Client: Which surface of the target does this nanobody cover?

Consultant: Mainly a sheet with an exposed strand edge, plus neighbouring loops and part of a helix. The target is a type II toxin-antitoxin system PemK/MazF family toxin from a Gemmatimonadota bacterium. Every structure and outcome here is computed, not measured.

Client: The target sequence is: MRQFDDDRGDPWVASVAEEDGGDYKGRFYLVLEGGGANRGHPAVALTDVRWNSLKTARRTLGTMSGVELRRRLRSALGRSRAP

The starting binder, numbered sequentially rather than by an antibody scheme, is: DVQLVESGGGLVQAGGSLRVSCAASGRTSRIRIMGWFRQAPGKEREFVAAIRWSSGSTYYADSVKGRFTISRDSAKNTVYLQMNSLKPEDTAVYYCAAKNFRLVELDSPGGAYIYWGQGTQVTVSS

Each round changes the baseline, the best design so far. What about binder leucine 103 to glycine, in CDR3? The leucine rests against target Ser15, Ala17 and Val31.

Consultant: It ranks far worse, with no reliable pose. Glycine probably strips away hydrophobic contact and loosens the loop.

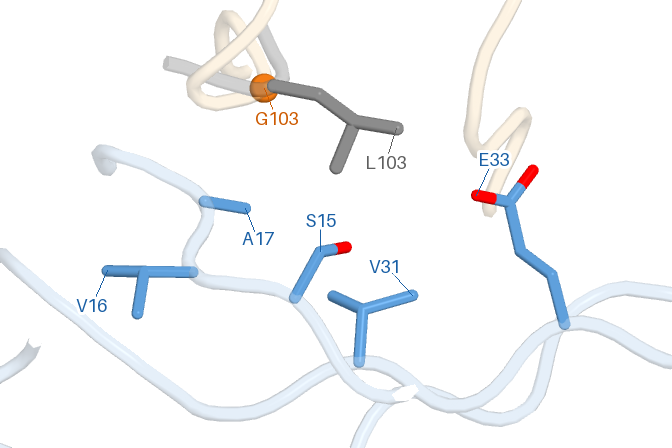
Leucine 103 to glycine near target Ser15, Ala17 and Val31, with the old side chain gray, the new orange and target residues blue. Here and below, any dashes link polar atoms that lie close in one sampled model; the text goes by what most predictions agree on, which may be fewer bonds.

Client: And CDR3 phenylalanine 101 to tyrosine? Its ring lies on target Ala17, Tyr29 and Val31.

Consultant: The ranking is far worse, and the binder's placement is uncertain. This largely nonpolar patch may not accommodate a hydroxyl.

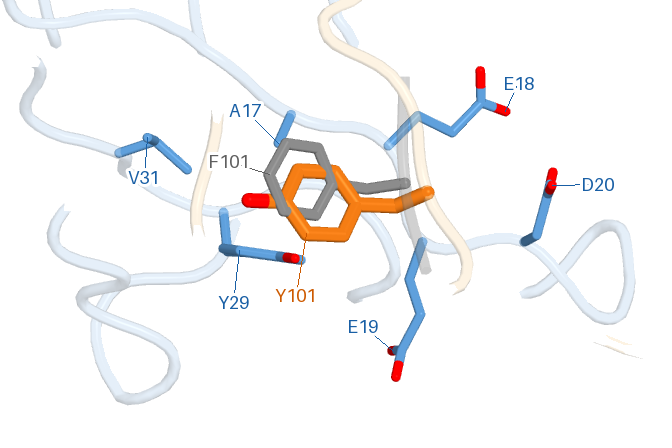
Phenylalanine 101 to tyrosine near target Ala17, Tyr29 and Val31.

Client: CDR3 alanine 112 touches target Glu33 and hydrogen-bonds to it through the backbone. What about alanine 112 to proline?

Consultant: That ranks worse, without a dependable pose. Proline lacks an amide hydrogen and restricts the backbone, either of which could disturb that bond.

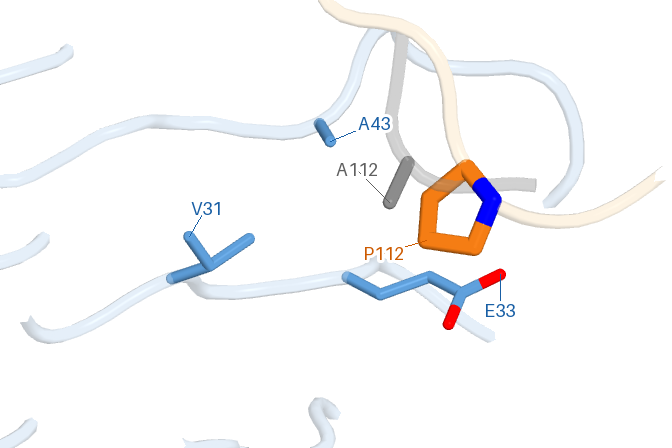
Alanine 112 to proline near target Val31, Glu33 and Ala43.

Client: Alanine 112 to histidine, at the same contact?

Consultant: Histidine ranks far worse. No convincing complex emerges, perhaps because the ring lacks room.

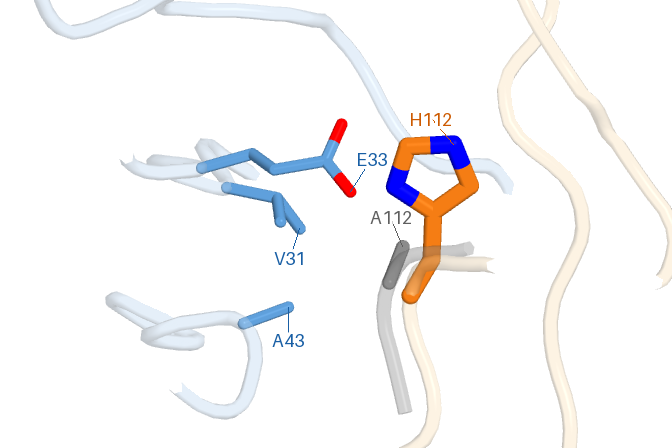
Alanine 112 to histidine near target Val31, Glu33 and Ala43.

Client: In CDR1, arginine 32 to lysine? The arginine leans on target Asp20 and forms a salt bridge.

Consultant: Far worse, with no trustworthy pose. The charge is retained, so arginine's reach or hydrogen-bond geometry probably matters.

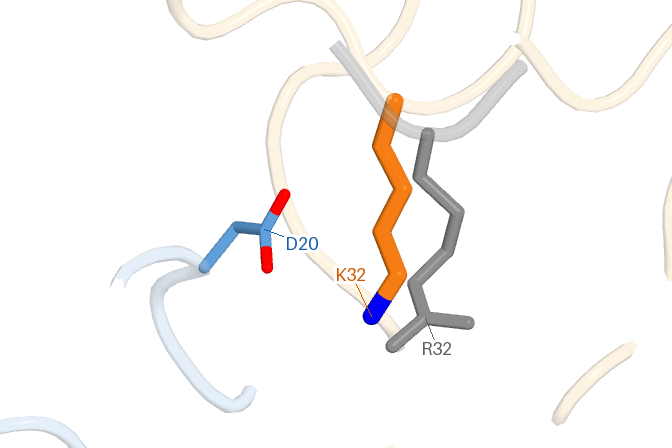
Arginine 32 to lysine near target Asp20.

Client: CDR3 glycine 111 to histidine? The glycine only grazes target Glu33.

Consultant: This ranks better and becomes the baseline. His111 lies against target Glu33 and hydrogen-bonds to it, which likely outweighs binder Ala112 losing its packing there.

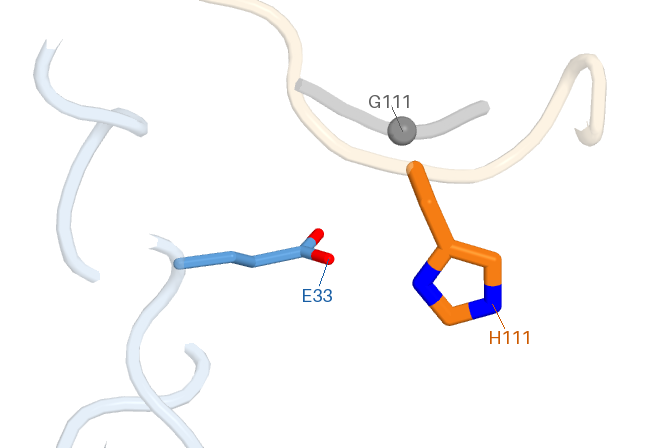
Glycine 111 to histidine near target Glu33.

Client: Now alanine 112 to asparagine? The alanine still has its backbone bond to target Glu33.

Consultant: It ranks far worse and cannot be placed reliably. Together with proline and histidine, this suggests the position needs a small side chain and an ordinary backbone.

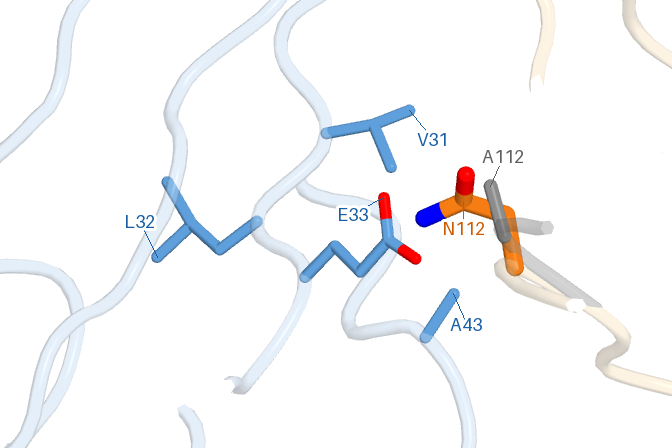
Alanine 112 to asparagine near target Val31, Glu33 and Ala43.

Client: CDR3 leucine 106 to isoleucine, where the leucine sits against target Met1?

Consultant: The change ranks worse. Ile106 makes no lasting target contact, and binder Ile114 leaves target Ala45, although binder Glu44 and Val104 gain contacts with target Arg39 and Glu18, respectively. Branching nearer the backbone may suit this loop poorly.

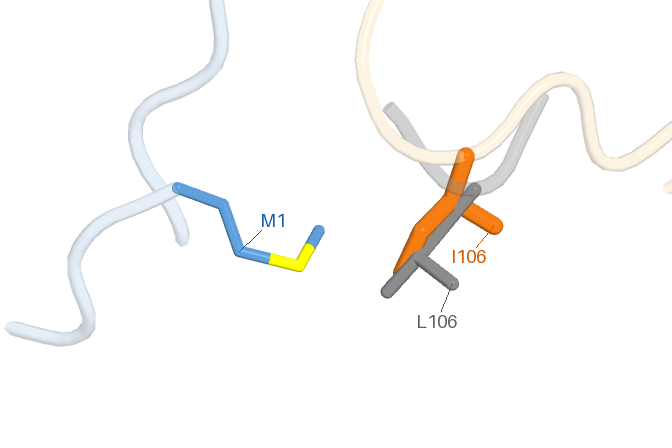
Leucine 106 to isoleucine near target Met1.

Client: CDR3 valine 104 to leucine? The valine pairs backbones with target Val16 and nestles among Val16, Phe28 and Leu54.

Consultant: Leucine ranks worse. The backbone bond survives, but its side chain trades target Val16 for Glu18, and binder Ile114 loses target Ala45. The longer residue seems to fit less neatly.

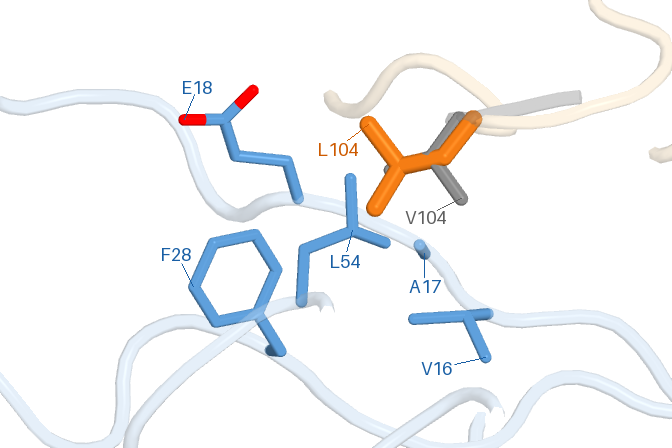
Valine 104 to leucine near target Val16, Glu18, Phe28 and Leu54.

Client: CDR3 isoleucine 114 to valine? The isoleucine covers target Ala43 and Ala45.

Consultant: Valine ranks better and joins His111 in the baseline. It touches only target Ala43, so the contacts don't explain the gain.

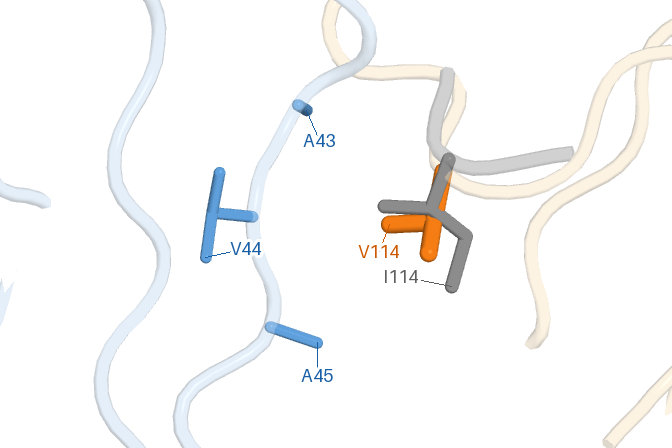
Isoleucine 114 to valine near target Ala43 and Ala45.

Client: CDR3 tyrosine 113 to serine? The tyrosine shares a backbone hydrogen bond with target Ala43.

Consultant: That ranks far worse, leaving the pose in doubt. Serine could make the same bond, so the ring may instead support the loop's shape.

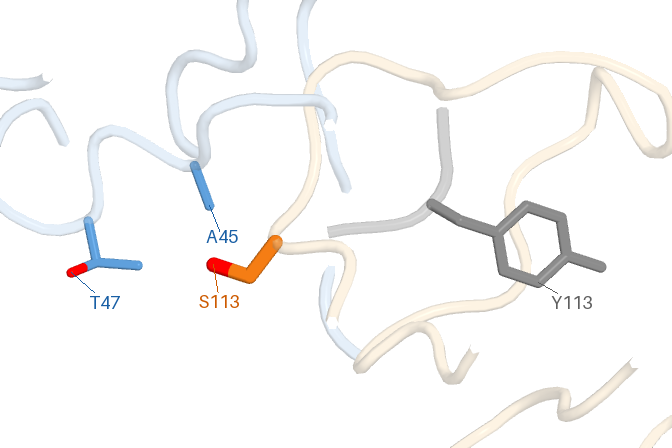
Tyrosine 113 to serine, laid onto the earlier design's pose, near target Ala45 and Thr47.

Client: CDR3 arginine 102 to tyrosine? The arginine holds target Glu18 by both a backbone bond and a salt bridge.

Consultant: Tyrosine ranks far worse. The backbone bond remains and binder Arg32 gains packing against target Asp20, but the salt bridge disappears, which is the likely cost.

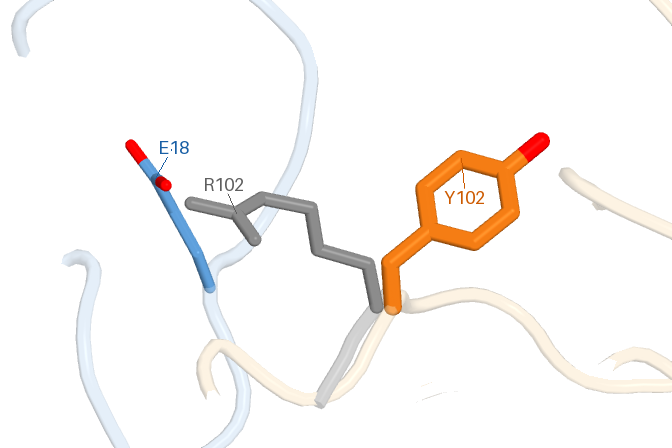
Arginine 102 to tyrosine near target Glu18.

Client: CDR3 asparagine 100 to tyrosine? The asparagine just brushes target Glu19, Asp20 and Tyr29.

Consultant: It ranks worse. Tyr100 finds no stable partner and the binder shifts. New bonds form, including binder Lys99 to target Asp20, but framework Glu44 and Arg45 lose target Arg39 and Gly40, and binder Arg30 swaps target Asp20 for Glu33. The bulky ring may force this rearrangement.

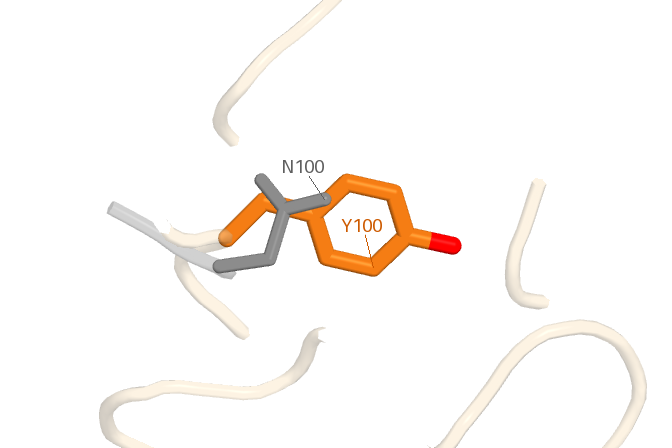
Asparagine 100 to tyrosine, with the old binder laid onto the new pose and no target residue close enough to draw.

Client: Valine 104 to phenylalanine, where the valine meets target Val16, Phe28 and Leu54?

Consultant: Phenylalanine ranks far worse and yields no credible pose. As with leucine, size is the probable problem.

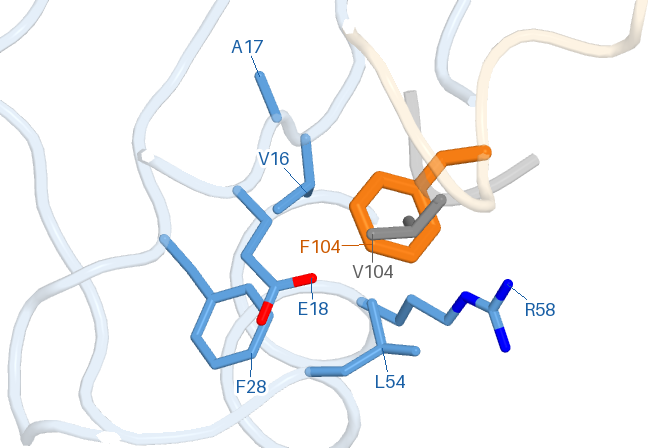
Valine 104 to phenylalanine near target Val16, Phe28 and Leu54.

Client: And valine 104 to aspartate, on that same patch?

Consultant: Worse than the baseline. Asp104 keeps target Val16 and Leu54, loses Phe28 and forms a salt bridge with target Arg58, while binder Glu105 loses its own bridge there. It seems to exchange one bridge for another while putting charge on a hydrophobic patch.

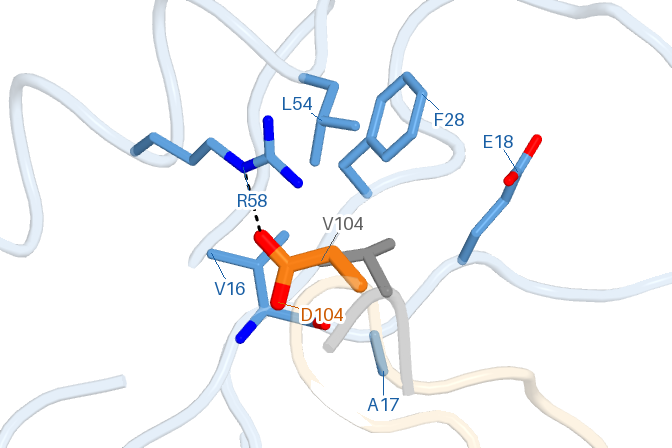
Valine 104 to aspartate near target Val16, Phe28, Leu54 and Arg58.

Client: Arginine 102 to valine, at the salt bridge with target Glu18?

Consultant: This ranks worse. Only the backbone bond persists there, as with tyrosine, again suggesting that the charge matters. Binder Arg30 also loses its bond to target Asp20, while binder Arg32 gains packing on that residue.

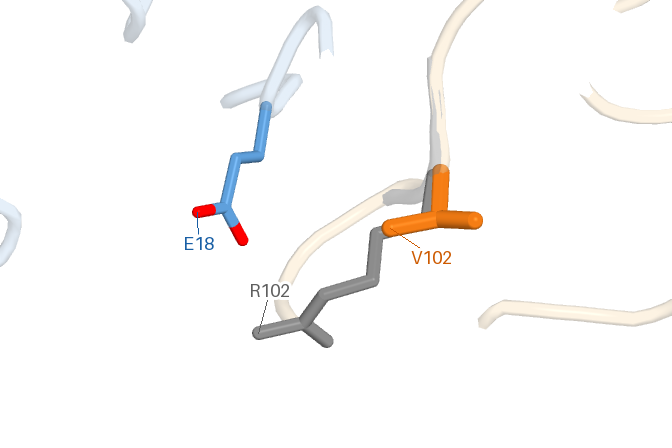
Arginine 102 to valine near target Glu18.

Client: Leucine 106 to asparagine, where the leucine contacts target Met1?

Consultant: It ranks far better and becomes the baseline. Asn106 hardly reaches target Met1, while binder Asn100 and Ala112 settle against target Glu19 and Glu33, respectively. Isoleucine also gives up the Met1 contact, so that loss alone is no explanation. Asparagine's polarity or backbone preferences may favor a better loop shape.

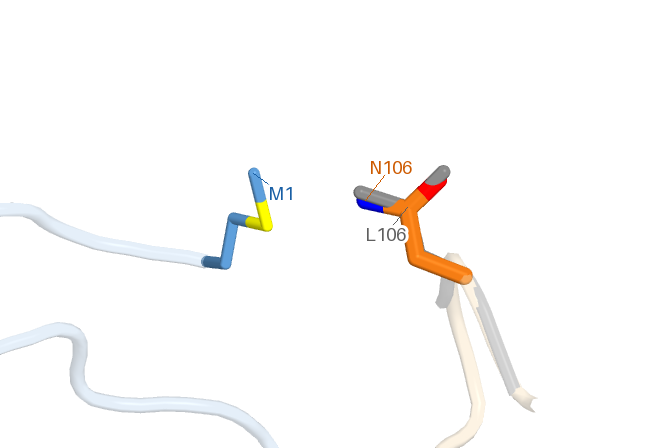
Leucine 106 to asparagine near target Met1.

Client: Which design is best overall?

Consultant: The one combining glycine 111 to histidine, isoleucine 114 to valine and leucine 106 to asparagine. It ranks far better than the start, and its interface is confidently predicted.

Its sequence is: DVQLVESGGGLVQAGGSLRVSCAASGRTSRIRIMGWFRQAPGKEREFVAAIRWSSGSTYYADSVKGRFTISRDSAKNTVYLQMNSLKPEDTAVYYCAAKNFRLVENDSPGHAYVYWGQGTQVTVSS

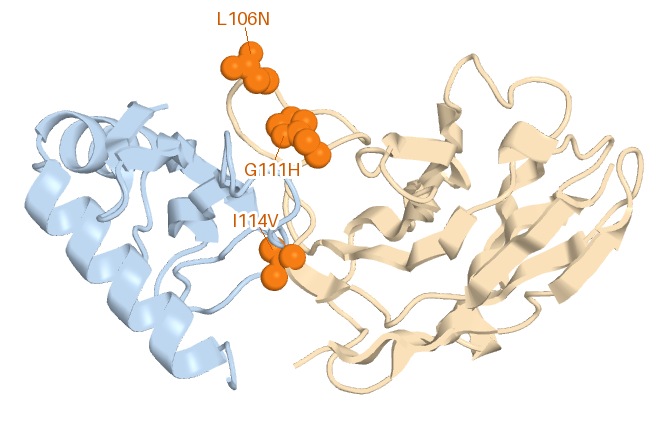
The final complex, with the target pale blue, the binder pale orange and the changed side chains as orange spheres.

Client: So what does this target want from a binder?

Consultant: The predictions favor a CDR3 that pairs backbones with the target: binder Arg102, Val104 and Tyr113 bond to target Glu18, Val16 and Ala43, respectively. Binder Phe101 and Leu103 supply hydrophobic cover around target Ala17, while compact Val104 fits against target Val16, Phe28 and Leu54.

Around that core, they favor complementary polar groups: binder Arg32 and Arg102 facing target Asp20 and Glu18, binder Glu105 facing target Arg58, and binder His111 bonding to target Glu33. Elsewhere in the binder, they prefer polar asparagine at 106, small alanine at 112, aromatic tyrosine at 113 and valine at 114.

They argue against bulk at binder positions 100, 104 and 112, proline at 112, negative charge at 104, a hydroxyl at 101 and cutting back 103 or 113. Even conservative swaps, such as lysine at 32 or isoleucine at 106, can weaken predicted binding.